Client: What is the target, and where does the binder sit?

Consultant: It is a DUF4440 domain-containing protein from an unclassified Gordonia. The site spans a helix, neighboring strands and loops, mixing hydrophobic and charged side chains.

Client: The target sequence is: MLTELARREPLFHQPLTRADFLRQTADDFSETGASGQVYDREFVWSVLAERFASGEPDETGPATDLQVRELAVDTYLVTYALTQGVRRTRRATVWQRRGADWVALYHQGTVVA

The starting nanobody is: QVQLQESGGGLVQPGGSLRLSCAASGFTLSTYVMGWFRQAPGKEREFVAASFRLGGRTNYADSVKGRFTISTDNAKNTVYLQMNSLNSGDTAVYYCAADRDYTIPWNEARGFAYWGQGTQVTVSS

This is the structural model for those sequences.
């Protein structure tokens, strides 16, 4: 299955440049947090840039129970479970293939009770 | 490795004040959501306060709003909880919590990945 999409999850846990971030996200990319708050592309980048500049290792574990479903031509839904410390979440990312690139359209996380 | 160590708890009379400290190591405060929770005997751990971006965004439980203030000292990598006008309902073990994911619900303990060991606050006459 789409091994390239599996390598991109968990979303943005590995450092990347602003140029790479812009290539991997749609102009209107957004994410909805487990809190219900919506974060736009520029807010997401501002947090990522600070995190990457800190140089701190990300202790996020691997994505598990990863599934990919084709929604339309070149458009895919990726879902998986993620554990960070004692907290578990379920994640969804919508990806679109654009030529040689993969572009994230949307991400959402939900805390598992 | 993320580590959190609370200090500053103790015995105080009603109406008094205390300042709790949470020394953090293994991460930079500015990139984490930092929170304070408390647990009274026989009760669930409850939300007190949270801060992101060194206090640029804050949230407080209704029961402490106006009395407690969360703050940070980035140079010392430390988060504080200033507690004023204490009453017996504030007696609890206070826990510092941290999470890298700003998108979690800051007012729910289950949203936080990392926890300190707790410090006891006792308000009694």
């Amino acid at each position: 299955m789409l091994t390239e999409l599996a390598r991109r999850e968990p979303l943005f846990h590995q450092p990347l440049t602003r140029a790479d971030f812009l290539r991997q996200t749609a102009d209107d990319f957004s994410e909805t947090g487990a809190s219900g708050q919506v974060y736009d592309r520029e807010f997401v980048w501002s947090v990522l840039a600070e995190r990457f500049a800190s140089g701190e290792p990300d202790e996020t574990g691997p994505a598990t129970d990863l599934q990919v479903r084709e929604l339309a031509v070149d458009t895919y839904l990726v879902t998986y479970a993620l554990t960070q410390g004692v907290r578990r979440t379920r994640r969804a990312t919508v990806w679109q293939r654009r030529g040689a690139d993969w572009v994230a359209l949307y991400h959402q996380g939900t805390v598992v009770a | 490795q993320v580590q959190l160590q609370e200090s500053g708890g103790g015995l105080v009379q009603p109406g008094g004040s205390l300042r709790l400290s949470c020394a953090a190591s293994g991460f930079t405060l500015s990139t984490y959501v930092m929170g304070w929770f408390r647990q009274a005997p026989g009760k669930e751990r409850e939300f007190v306060a949270a801060s992101f971006r060194l206090g640029g965004r804050t949230n407080y439980a209704d029961s402490v709003k106006g009395r407690f203030t969360i703050s940070t000292d980035n140079a010392k990598n430390t988060v504080y909880l200033q507690m004023n006008s204490l009453n017996s309902g504030d007696t609890a073990v206070y826990y510092c919590a941290a999470d890298r994911d700003y998108t979690i619900p800051w007012n729910e303990a289950r949203g936080f990945a990392y926890w300190g060991q707790g410090t006891q606050v006792t308000v009694s006459s």

Consultant: Numbering runs sequentially along each chain, not by an antibody scheme. All structures and effects on binding are computed rather than measured. Each candidate modifies the incumbent, the best design so far.

Client: What does the replacement R53E in CDR2 do?

Consultant: It gives a large predicted gain and becomes the incumbent. Binder Arg53 hydrogen-bonds to target Ser46, touches Val47 and pairs with Glu50, whereas glutamate has no stable partner. The benefit may be indirect: binder Arg57 now reaches target Gln37 and Tyr39, and binder Arg100 forms a salt bridge with target Asp58.

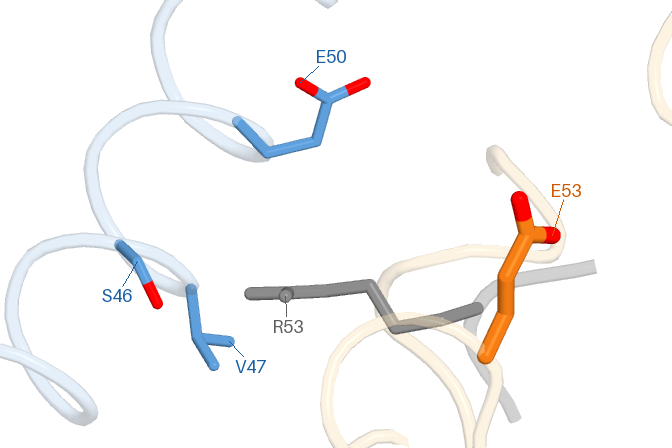
R53E, with the old side chain gray, the new one orange, and target Ser46, Val47 and Glu50 blue. In every panel, a dashed line is a polar contact in that particular model; some don't hold up in repeat predictions, and the text doesn't count them.

Client: What about L54F and G55V in CDR2, with Y114W in CDR3?

Consultant: That candidate is a far poorer predicted binder. Phenylalanine adds target Ser46, valine rests against target Phe43, and tryptophan keeps target Gly85. Binder Arg57 loses its hydrogen bond to target Tyr39, but no single replacement can be blamed.

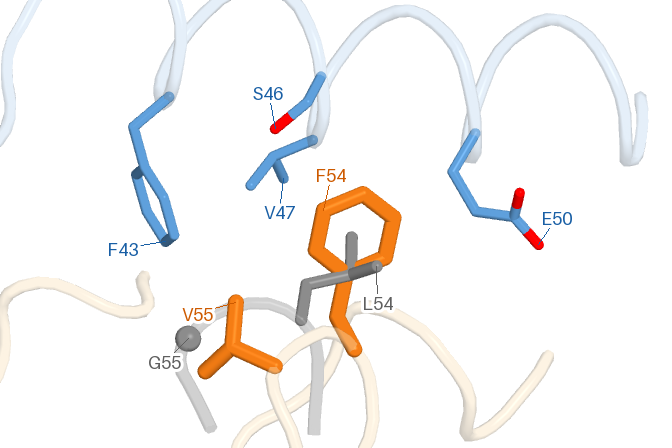
L54F and G55V beside target Phe43, Ser46, Val47 and Glu50.

Client: And I104Y in CDR3?

Consultant: It is computed to be strongly unfavorable. Isoleucine only grazes target Ala34 and Arg87, while tyrosine lies against Arg87, Thr89 and Val111. Binder Tyr102 and Thr103 both lose packing against target Glu31, suggesting that the ring displaces its own loop.

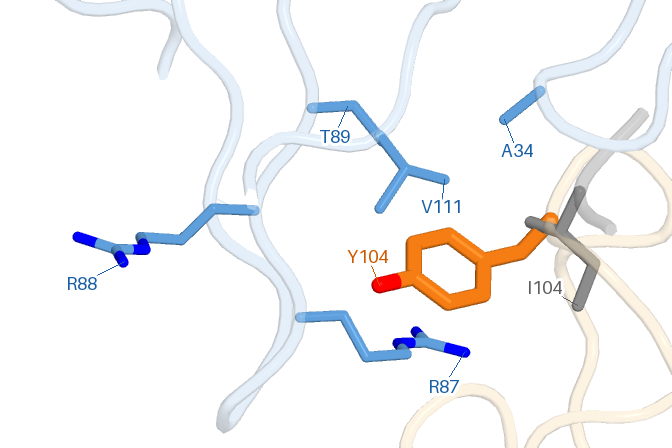
I104Y near target Ala34, Arg87, Thr89 and Val111.

Client: How does Y32N in CDR1 fare with R100H and A113Y in CDR3?

Consultant: The predicted loss is large. In the incumbent, binder Tyr32 brushes target Glu56, while the backbones of binder Arg100 and Ala113 bond to target Arg51 and Val86, respectively. The candidate cannot be placed reliably, so its contacts offer no explanation.

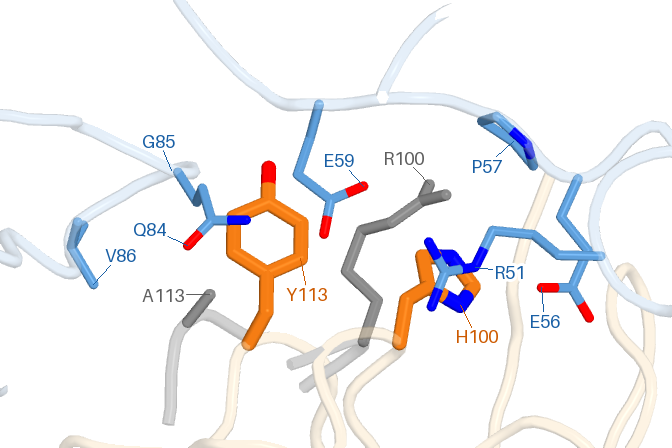
R100H and A113Y with target Arg51, Gln84 and Val86.

Client: What about T31S in CDR1 with R100L?

Consultant: The pair is expected to reduce affinity. Both positions keep their backbone bonds to target Arg51, but serine stops packing against it, and leucine cannot pair with target Asp58. Which difference matters is unresolved.

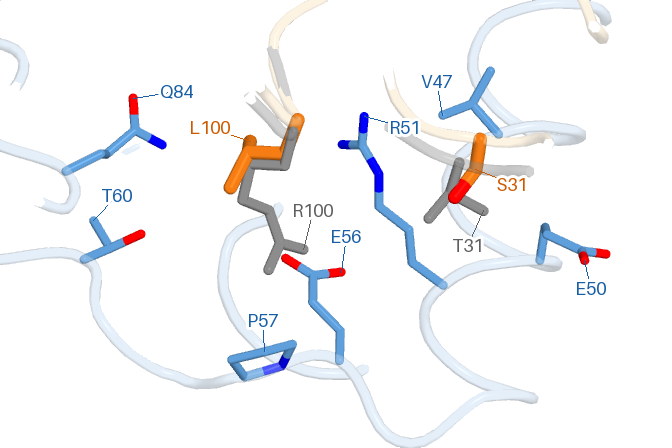
R100L and T31S around target Glu50 and Arg51.

Client: And R100P with Y114W?

Consultant: This is a better predicted binder, and both replacements carry forward. Proline keeps the backbone bond to target Arg51 and removes a positive charge beside it, though the salt bridge to target Asp58 goes. Tryptophan touches target Glu59 as well as Gly85. Since leucine also removes the charge, any benefit from proline may involve stiffening the loop.

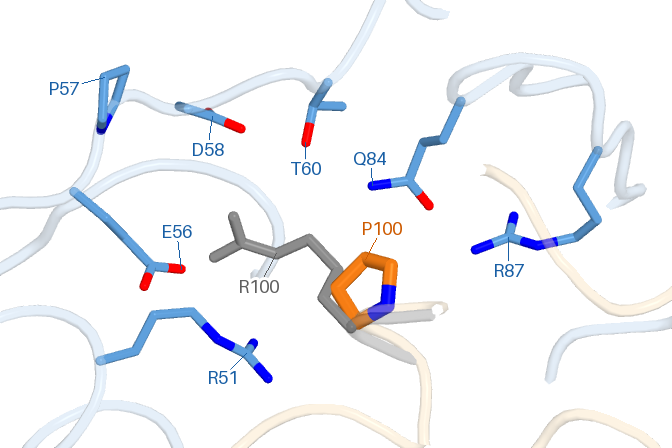
R100P near target Arg51 and Asp58.

Client: What does T103Y in CDR3 do?

Consultant: It is expected to reduce affinity sharply. Threonine sits against target Glu31, Thr32, Gly33 and Tyr39. Tyrosine keeps the backbone bond to target Ala34 and adds Gly109 and Arg91, but loses Thr32, while binder Tyr102 and Pro105 each lose some packing. The spot probably suits a small side chain.

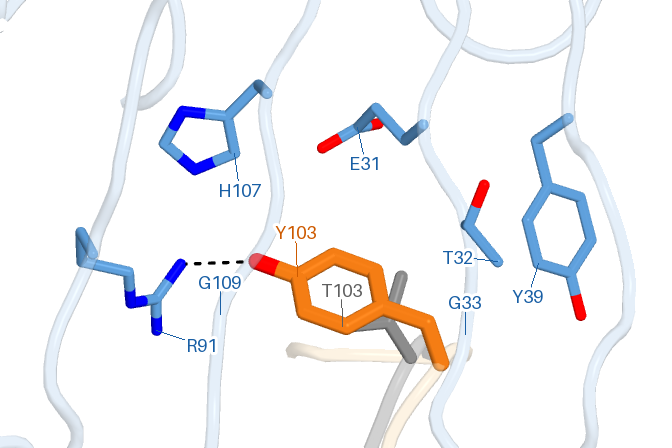
T103Y among target Glu31, Gly33, Tyr39, Arg91 and Gly109.

Client: How about L54S, I104F and W114Y together?

Consultant: They bring a predicted loss. Serine largely gives up leucine's packing against target Val47 and Glu50, and tyrosine loses target Glu59. Phenylalanine adds target Thr89 and Gly109, yet neighboring contacts slip, echoing I104Y without isolating a cause.

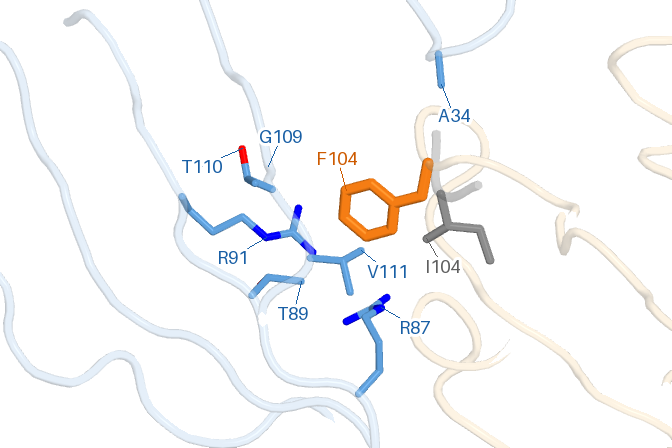
I104F with target Arg87, Thr89, Gly109 and Val111.

Client: And T28D and T31D in CDR1, with I104V?

Consultant: The combination is computed to be highly unfavorable. In the incumbent, binder Thr28 bonds to target Ser54, binder Thr31 meets target Glu50 and Arg51, and binder Ile104 meets target Arg87 and Val111. The aspartates might be repelled by target Glu50 and Glu56, but no dependable binding geometry emerges to support that.

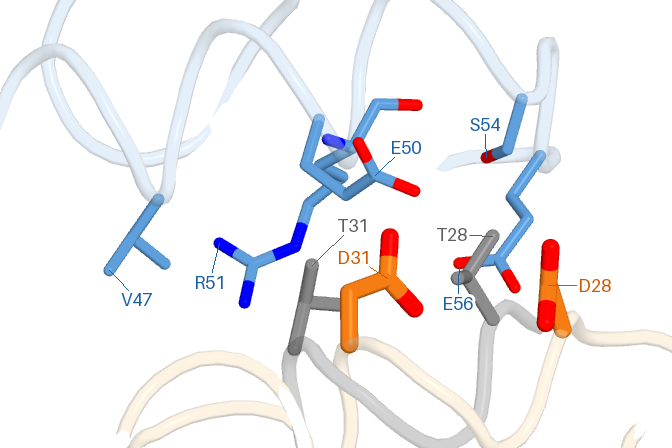
T31D and T28D near target Glu50, Arg51, Ser54 and Glu56.

Client: What about G55M?

Consultant: Predicted binding is essentially unchanged, so the incumbent stays. Glycine hardly reaches target Phe43, while methionine lies against it and Tyr39. Losing binder Arg57's hydrogen bond to target Tyr39 may offset that packing.

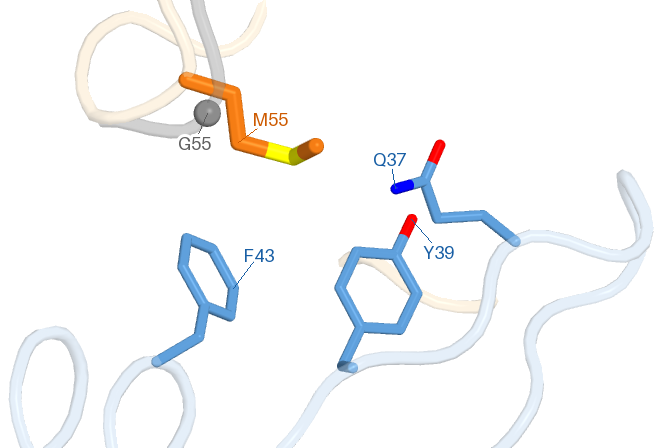
G55M beside target Gln37, Tyr39 and Phe43.

Client: And G26K with T31W, both in CDR1?

Consultant: That makes a poorer predicted binder. Lysine, like glycine, only skims target Glu56. Tryptophan still meets target Glu50 and Arg51, but binder positions 31 and 100 both lose their backbone bonds to Arg51, a plausible cost.

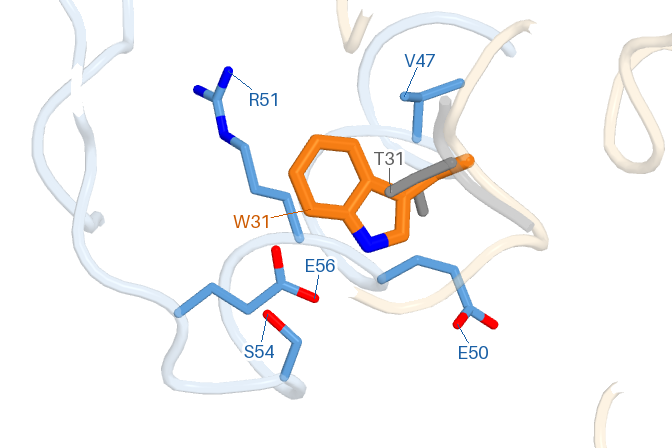
T31W near target Val47, Glu50 and Arg51.

Client: What happens with D101E in CDR3?

Consultant: There is a large predicted loss. Glutamate preserves the salt bridge to target Arg91 and adds Gln84 and Arg87, while binder Tyr102 loses packing against target Glu31. With charge unchanged, the extra length is the likely problem.

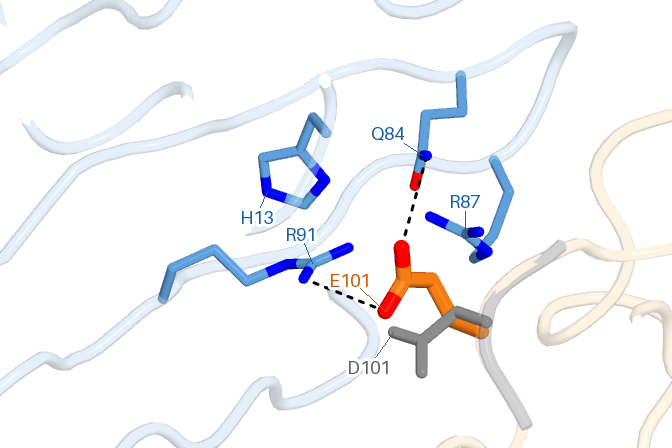
D101E with target Gln84, Arg87 and Arg91.

Client: And next door, Y102V?

Consultant: It is expected to reduce affinity greatly. Tyrosine hydrogen-bonds to target Glu31 and nestles against Tyr39, Phe43 and Val47. Valine retains only Tyr39, apparently lacking both the reach to cover this hydrophobic patch and a hydroxyl for its polar edge.

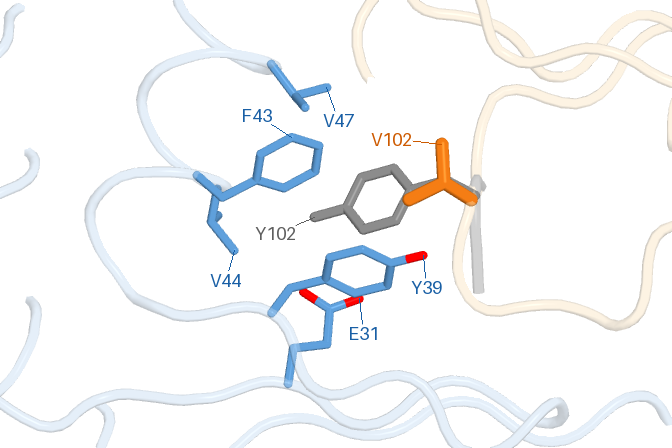
Y102V among target Glu31, Tyr39, Phe43 and Val47.

Client: What does W114Y do alone?

Consultant: It is computed to be about neutral, and tryptophan stays. Tyrosine keeps target Gly85 and loses Glu59. This suggests that R100P supplies most of the predicted gain in its pairing with Y114W.

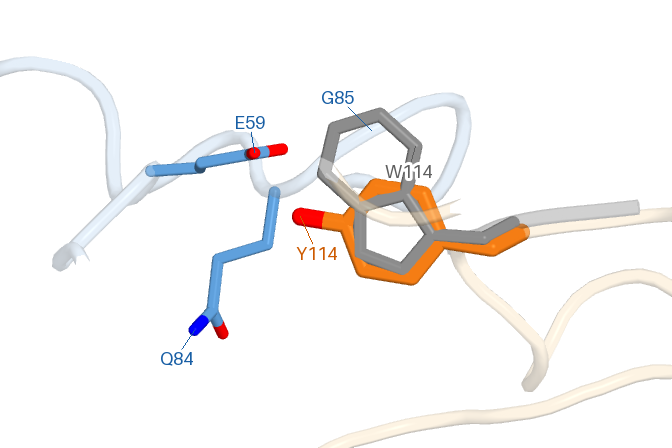
W114Y beside target Glu59, Gln84 and Gly85.

Client: How about G111S and A113S in CDR3?

Consultant: The candidate is a much poorer predicted binder. Binder Ser111 gains a backbone bond to target Arg87, and binder Ser113 adds a bond to target Gln84 while keeping the one to Val86. Binder Tyr102 and Pro105 lose some packing, which may outweigh the new bonds.

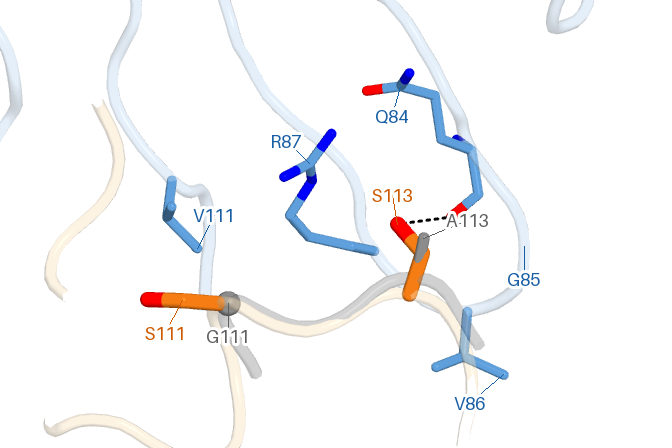
A113S and G111S with target Gln84, Val86 and Arg87.

Client: And G26H in CDR1, with R110A and G111S in CDR3?

Consultant: Together they are expected to enhance affinity, giving a new incumbent. Alanine gives up arginine's hydrogen bond to target Val111 and its packing against target Val111 and Ala113. Binder positions 26 and 111 stay peripheral. The contacts do not explain this predicted gain, and no replacement can be credited alone.

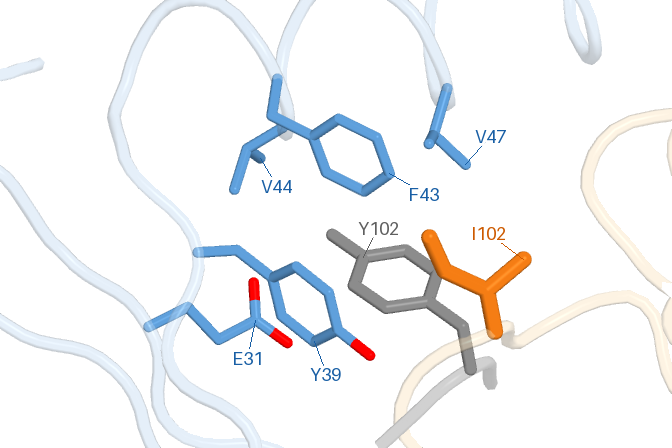
Y102I among target Glu31, Tyr39, Phe43 and Val47.

Client: What about L54N with Y102I, made on the incumbent that precedes those three replacements?

Consultant: That pair, which comes before them in order, brings a large predicted loss and is not kept. It removes the leucine lying against target Val47 and Glu50 and the tyrosine bonded to target Glu31. No trustworthy arrangement emerges, though the outcome is consistent with Y102V. G26H, R110A and G111S are the ones carried forward.

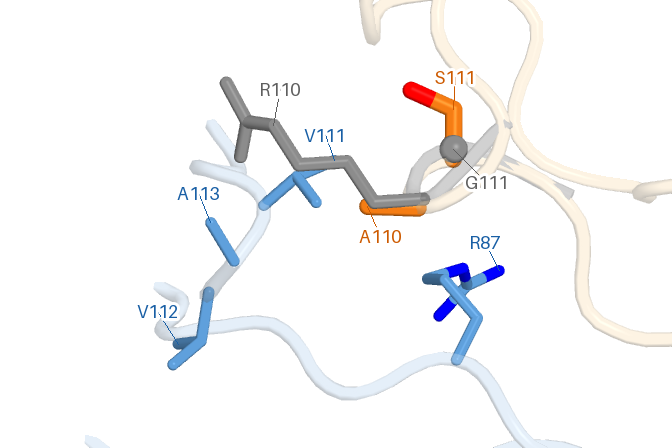
R110A and G111S near target Arg87, Val111 and Ala113.

Client: Which design is best overall?

Consultant: The one carrying G26H, R53E, R100P, R110A, G111S and Y114W. It is a far better predicted binder than the start, with a confidently modelled interface. Its sequence is: QVQLQESGGGLVQPGGSLRLSCAASHFTLSTYVMGWFRQAPGKEREFVAASFELGGRTNYADSVKGRFTISTDNAKNTVYLQMNSLNSGDTAVYYCAADPDYTIPWNEAASFAWWGQGTQVTVSS

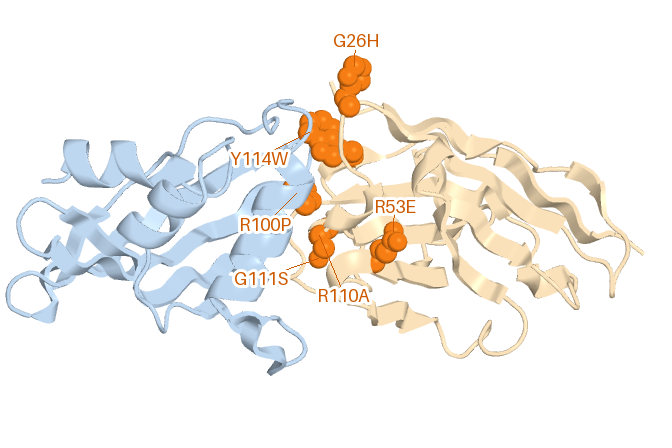
The final complex, with the target pale blue, the binder pale orange, and side chains that differ from the start as orange spheres.

Client: What does this target want from a binder?

Consultant: The predictions favor a closely fitted CDR3. That means short, acidic Asp101 for target Arg91, aromatic Tyr102 for target Glu31, Tyr39, Phe43 and Val47, and compact Thr103 against target Gly33 and Ala34. They also favor keeping binder Ile104 beside target Arg87 and Val111, and binder Ala113 paired with the backbone of target Val86.

Along the target helix, they favor binder Thr31 and Pro100 bonding to target Arg51, hydrophobic binder Leu54 against target Val47, and glutamate over arginine at binder position 53. Binder position 55 tolerates methionine, and 114 takes tyrosine or tryptophan. They disfavor rings at binder positions 103 and 104, a longer acid at 101, and loss of the tyrosine at 102. Extra contacts often accompany a predicted loss when that central loop's packing is disturbed.